Scientist: The target is the gp41-1 intein: SGGALDLKTQVQTPQGMKEISNIQVGDLVLSNTGYNEVLNVFPKSKKKSYKITLEDGKEIICSEEHLWPTQTGEMNISGGLKEGMCLYVKEMMLKKILKIEELDERELICIEVSGNHLFYANDILTHN

The starting antibody Fv, with heavy (HC) and light (LC) chains each numbered sequentially, is: VH: QVQLQESGPGLVAPSQSLSITCTVSGFSLTKYGVNWVRQPPGKGLEWLGMIMMFDFAMYNSALKSRLSISKDNSKSQVFLKMNSLHTDDTARYYCARNYGISMDYWGQGTTLTVSS VL: DIVLTQSPASLSASVGETVTITCRASGNVSDFLAWYQQKQGKSPQLLVYSADDLEDGVPSRFSGSGSGTQYSLKINSLQPEDFGSYYCQHLDVDTLTFGGGTKLEIK

Computed backbone of the complex, before any changes:
Amino acid sequence: SGGALDLKTQVQTPQGMKEISNIQVGDLVLSNTGYNEVLNVFPKSKKKSYKITLEDGKEIICSEEHLWPTQTGEMNISGGLKEGMCLYVKEMMLKKILKIEELDERELICIEVSGNHLFYANDILTHN
Amino acid sequence: QVQLQESGPGLVAPSQSLSITCTVSGFSLTKYGVNWVRQPPGKGLEWLGMIMMFDFAMYNSALKSRLSISKDNSKSQVFLKMNSLHTDDTARYYCARNYGISMDYWGQGTTLTVSS
Amino acid sequence: DIVLTQSPASLSASVGETVTITCRASGNVSDFLAWYQQKQGKSPQLLVYSADDLEDGVPSRFSGSGSGTQYSLKINSLQPEDFGSYYCQHLDVDTLTFGGGTKLEIK
């Protein structure tokens, strides 16, 4: 896996929202099916980054290989994820991608979660 | 090695129900959506619906009241059910894998004839 | 819902000619448009995705173009195997739509 998210990405825990960079193994994070347990936290790495902006104003910064559930299946930017495709937000609502912007390299982080390997990041459903 | 194969009853009487199975290989239904598309003889393509990587299905709004799409991820099978068949439902039925906005792999299709 | 209108509905052409098929959308589809070829008795095959990206294995004589509401598929120097039907397709949030098709016949 090469997928990673910005260090300031917000993740919902039973104790409230938490930056992904502060997530530890054993923490619970919200998924579409309830809480999943964090199984691994991988070392930070500097990667080419992209900002995805959704039609409801949500934004998230990820690496090009980070996998996203879409209305048609799992997809990443390197595999052709583009404006006009949809990501899931809470309550499994689809929201259209308005813009994908390439950014300079920045430190990103990857976590692995249990169960279906999905969790909400900035309230957007993502694959670990 | 991506493959999709449709299997259905061939001939069904009006007012009865259709059940067609799409068996897939070379990819996981937990990662890709699958569409159902039909084509009446001599006519164009009509999208029926899709089942997404989750168990959510989306349907052609004109047919939604008669359609049900489901899947069994462990058996690599997608199911199309259609109730209250009319002779207008005579067509070749295809399943096709989503990739991005398009359908990159298609089955060979199976013919359904709705006739007394 | 987006409606896709293809023109012409049918077209006769000779081997070696260059032809263009159009697909007009009832609203902006933002280059989320695909083209399929269907030969007689066969399943459709993807030719072009995202308006102008050629699927692997498709001959370079095929090209897609367009933006907004107006899209085209161009076939340079027609070959005998190019005759058949062509469909455009759009996927919006929860609805997939095909154009009515263009039948390309040998003259």

Colleague: All structures and binding effects here are computed, not measured.

Scientist: Do HC Y32F and HC N98R together hurt binding?

Colleague: Yes, predicted binding suffers badly, so the start remains the working design. HC N98 rests against target T72, and HC Y32 grazes target T72 and G73. The mutant cannot be placed reliably. Arginine may be too bulky here, but the pair leaves the cause uncertain.

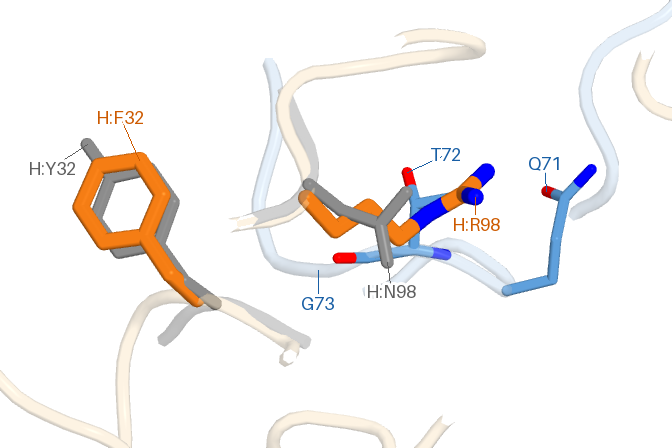
HC N98R and HC Y32F are overlaid on the earlier pose near target Q71, T72 and G73, with old side chains gray, new ones orange and target residues blue. These views use one predicted model apiece and draw its polar contacts as dashes; the text follows the consensus of the predictions, so the two can differ.

Scientist: Is HC N98S a favourable change?

Colleague: Yes, strongly favourable in the prediction, and it enters the working design. Serine keeps the contact with target T72, which HC M50 now also reaches. The smaller side chain may let that threonine settle better. The gain comes despite LC D53 losing its salt bridge to target K82 and LC L91 easing off target Q71.

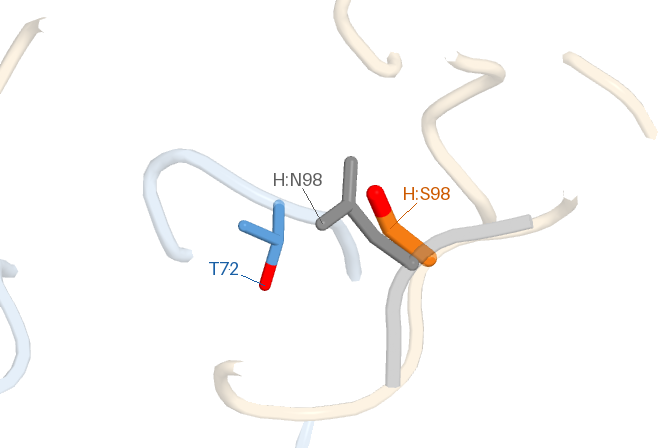
HC N98S is shown beside target T72.

Scientist: Consider LC F32L with LC V93L. Do they raise, lower or preserve binding?

Colleague: They raise predicted binding, and both carry forward. LC L32 keeps target K82 and G84 but gives up E83 and M85. LC L93 keeps target L94 and releases C86 and K96. The backbones of LC D92 and L93 now hydrogen-bond to target Q71, and HC Y99 settles against target G79, although LC D92 loses its salt bridge to target K96. This round alone cannot divide the credit.

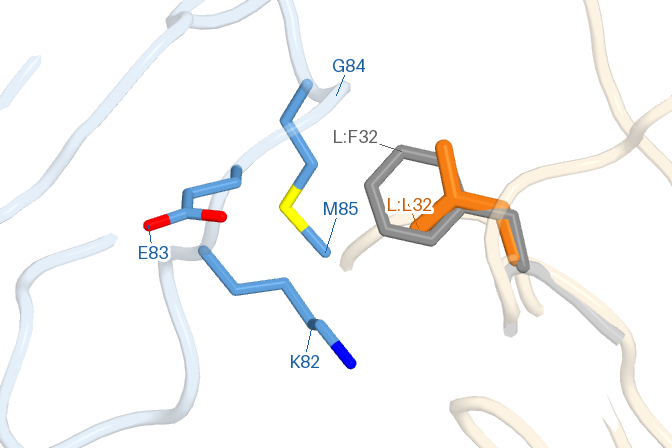
LC F32L appears with target K82, E83, G84 and M85.

Scientist: Is LC D92S bad news for binding?

Colleague: No, the prediction is about neutral, and the working design keeps aspartate. Either residue bonds to target Q71 through its backbone, which may explain why the side chain matters little.

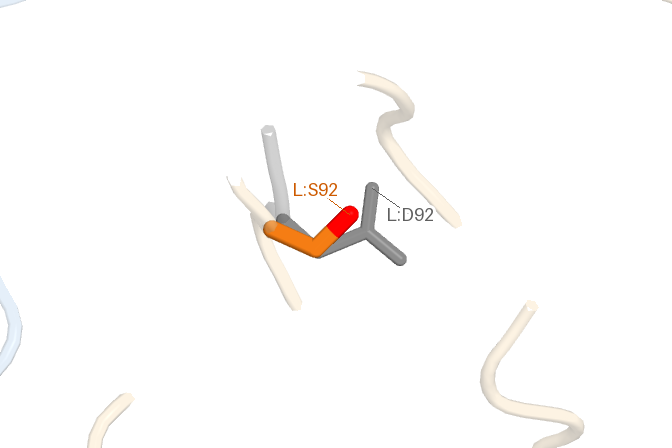
LC D92S is shown with no target residue close enough to draw.

Scientist: How do HC G33N and LC L91Q look together?

Colleague: Very poor: modelled binding deteriorates sharply, and neither is kept. HC G33 makes a backbone-to-backbone hydrogen bond with target T72, while LC L91 only skims target Q71 and T72. No dependable pose emerges for the mutant. A side chain replacing glycine could obstruct that close approach, though either mutation may be responsible.

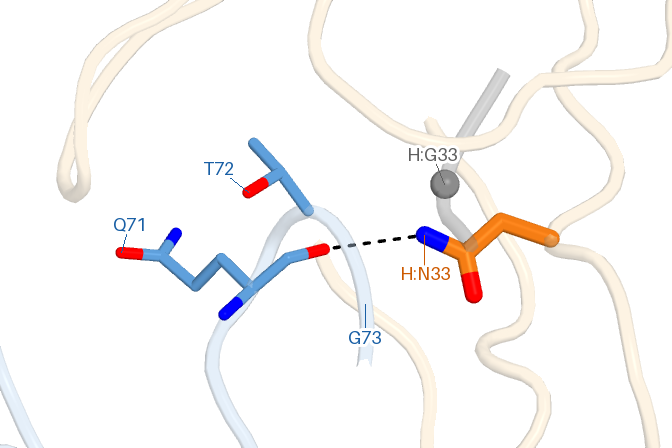
HC G33N appears near target Q71, T72 and G73.

Scientist: Before I order the reversal LC L32F, does it hurt binding?

Colleague: Yes, predicted binding suffers, so leucine stays. Phenylalanine retains target K82 and G84 and adds M85, but HC Y99 stops packing against target G79. This isolates a benefit of leucine, perhaps because the larger ring unsettles the neighbouring heavy-chain loop.

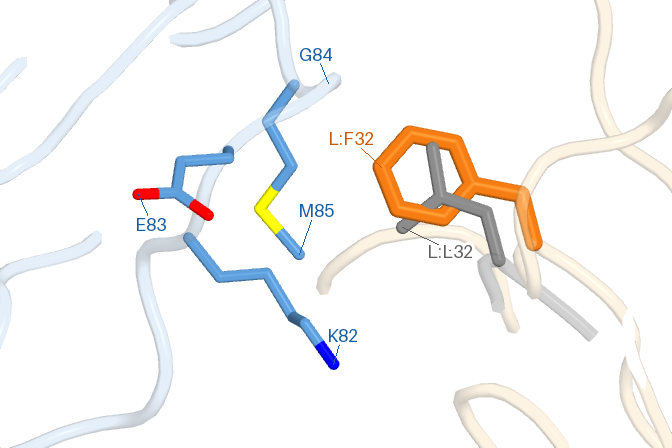
LC L32F is drawn with target K82, E83, G84 and M85.

Scientist: Could you say whether HC G100H plus LC L91Q is favourable?

Colleague: It is predicted to be strongly unfavourable, and is dropped. Histidine trades the backbone hydrogen bond from HC G100 to target T72 for contact with target M75 and G79, bonding to the latter's backbone. HC Y99 loses its hold on that same glycine, and HC M50 loses target T72. LC Q91 stays peripheral, like the leucine, so histidine is the likelier but unproven cause.

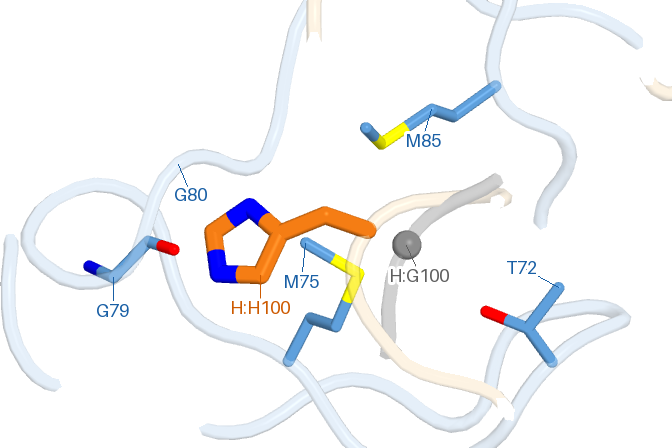
HC G100H is shown among target T72, M75, G79 and M85.

Scientist: Does HC G100L alone raise, lower or preserve binding?

Colleague: It greatly lowers computed binding, so glycine stays. Leucine preserves the backbone bond to target T72 and adds contacts with target M75, G80 and M85. However, HC Y99 loses its packing and hydrogen bond at target G79, and HC K31 no longer lies against target E74. Added bulk seems to cost the neighbours more than it contributes.

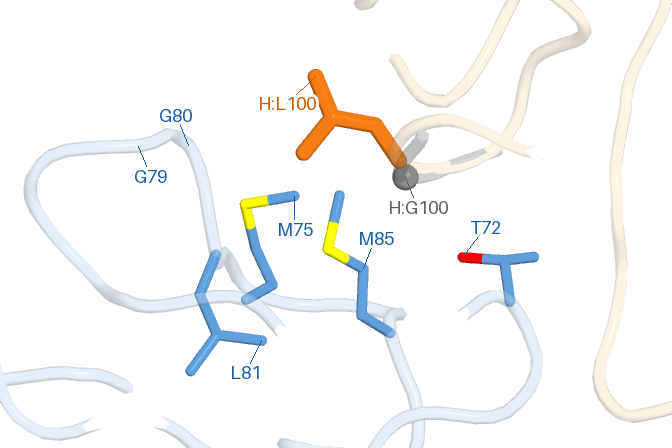
HC G100L is shown among target T72, M75, G79, G80 and M85.

Scientist: Is HC F54T bad news?

Colleague: Yes, predicted binding suffers heavily, and phenylalanine is retained. Its ring, in CDR-H2, occupies a hydrophobic patch formed by target P69, Y88, M92, L118 and L125. Threonine reaches only the methionine, and is probably too small and polar to cover that surface.

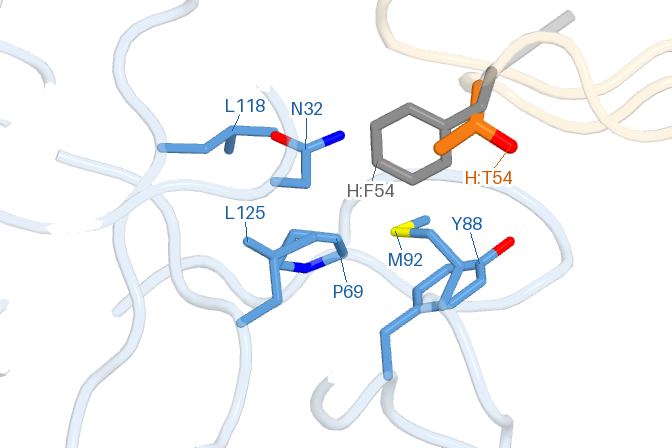
HC F54T appears with target P69, Y88, M92, L118 and L125.

Scientist: How does HC G100H look alongside HC I101M?

Colleague: Poor: expected binding deteriorates, leaving the working design unchanged. Histidine again reaches target M75 and G79. Where HC I101 only brushes target M85, methionine contacts both M85 and Q71, and its backbone bonds to target T72. Yet HC K31 and G33 lose their backbone bonds to target E74 and T72, which may outweigh those gains.

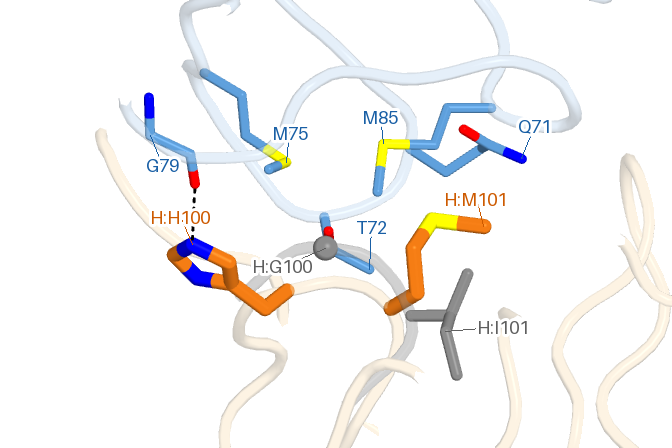
HC G100H and HC I101M are drawn with target Q71, T72, M75, G79 and M85.

Scientist: Would HC G100H with LC L93V hurt binding?

Colleague: Yes, modelled binding suffers, and neither carries forward. Valine keeps target Q71 and L94 and recovers C86 and K96. Histidine again swaps target T72 for M75 and G79, and the backbone bonds from HC K31 and G33 disappear. That recurring loss points toward histidine without isolating it.

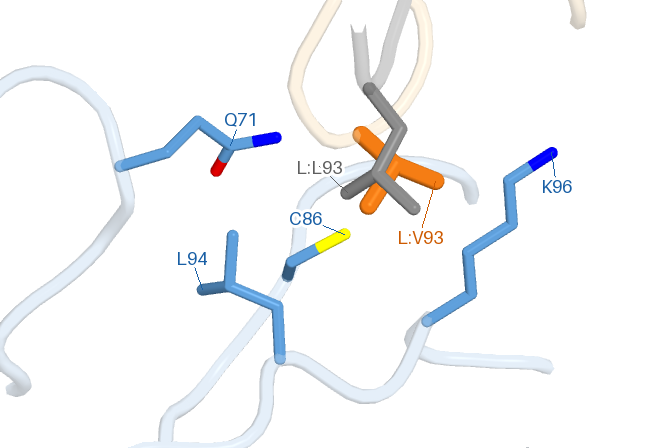
LC L93V appears beside target Q71, C86, L94 and K96.

Scientist: Is HC Y99Q favourable?

Colleague: No, it is predicted to be unfavourable, so tyrosine stays. This CDR-H3 residue lies against target M75 and G79 and hydrogen-bonds to the glycine's backbone. Glutamine hardly reaches either, suggesting that the site needs the ring's breadth and reach.

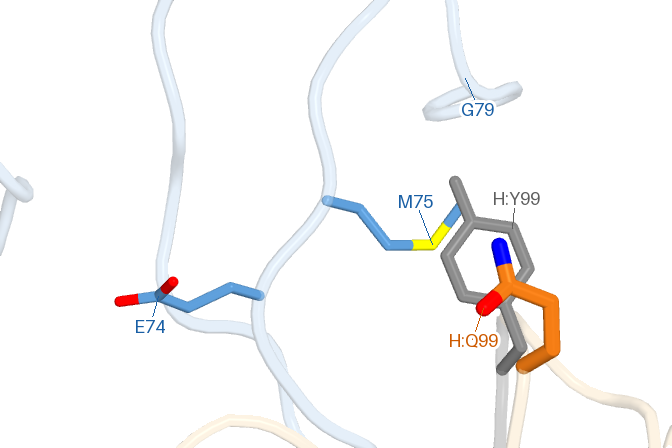
HC Y99Q is shown near target E74, M75 and G79.

Scientist: Consider HC M52D with HC G100H. Do they raise, lower or preserve binding?

Colleague: They lower computed binding sharply, and are set aside. HC M52 lightly touches target Q71 and Y88, whereas aspartate hydrogen-bonds to that tyrosine. Histidine makes its usual swap, and the backbone bonds from HC K31 and G33 vanish again. Placing aspartate beside the hydrophobic patch may add a penalty, since charged groups resist shedding water.

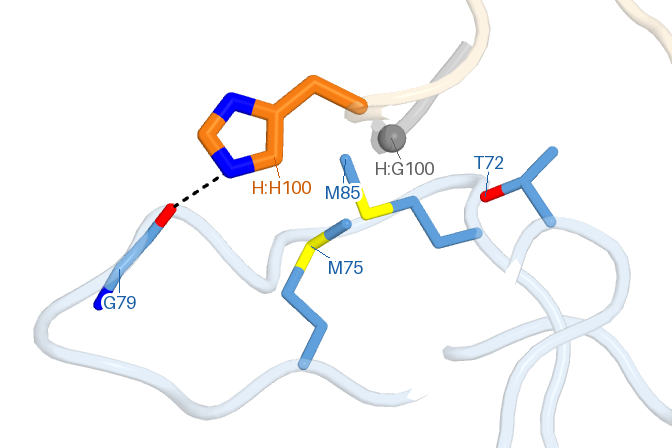
HC G100H appears with target T72, M75, G79 and M85.

Scientist: Is HC S98Q bad news for binding?

Colleague: Yes, predicted binding suffers severely, and serine remains. Both residues rest against target T72, so the contacts don't explain the drop. Since serine fares better than the larger asparagine and glutamine, and the arginine pair does badly, space is probably tight.

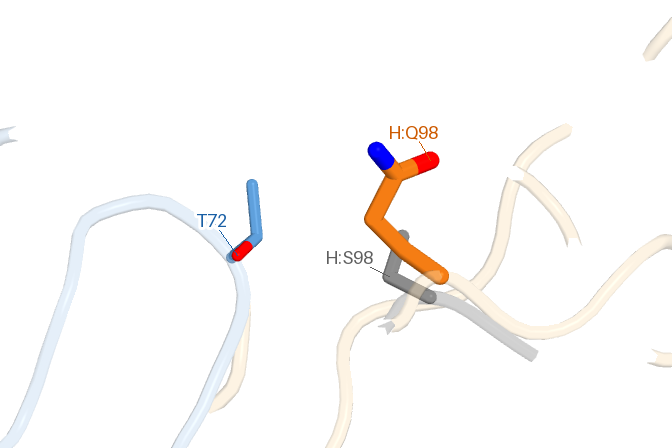
HC S98Q is drawn beside target T72.

Scientist: Which design comes out best?

Colleague: The one carrying HC N98S, LC F32L and LC V93L, predicted to bind far better than the start: VH: QVQLQESGPGLVAPSQSLSITCTVSGFSLTKYGVNWVRQPPGKGLEWLGMIMMFDFAMYNSALKSRLSISKDNSKSQVFLKMNSLHTDDTARYYCARSYGISMDYWGQGTTLTVSS VL: DIVLTQSPASLSASVGETVTITCRASGNVSDLLAWYQQKQGKSPQLLVYSADDLEDGVPSRFSGSGSGTQYSLKINSLQPEDFGSYYCQHLDLDTLTFGGGTKLEIK

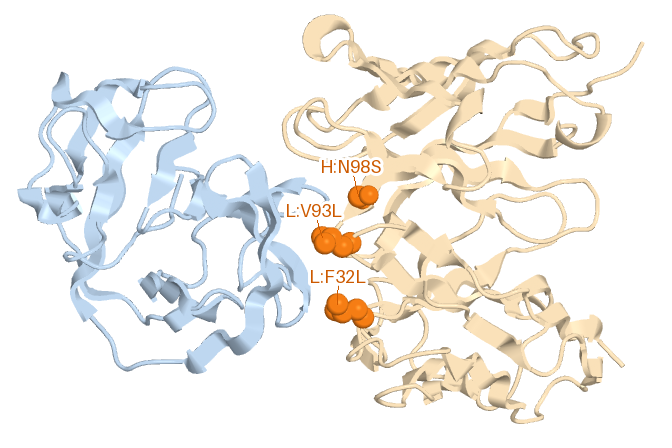
The final complex shows the target in pale blue and the binder in pale orange, with side chains changed from the start as orange spheres.

Scientist: What does this target want from a binder?

Colleague: The predictions favour small residues around target T72: serine at HC 98, glycine at HC 100 and probably glycine at HC 33. They favour aromatic anchors nearby, with HC F54 on the hydrophobic patch and HC Y99 against target M75 and G79. Leucine suits LC 32 better than phenylalanine, while its advantage at LC 93 is never isolated. LC 92 accepts aspartate or serine. Backbone hydrogen bonds to target Q71, T72 and E74 look worth preserving. The predictions argue against bulk at HC 98 or 100, even when it adds contacts, and against smaller polar replacements for either anchor.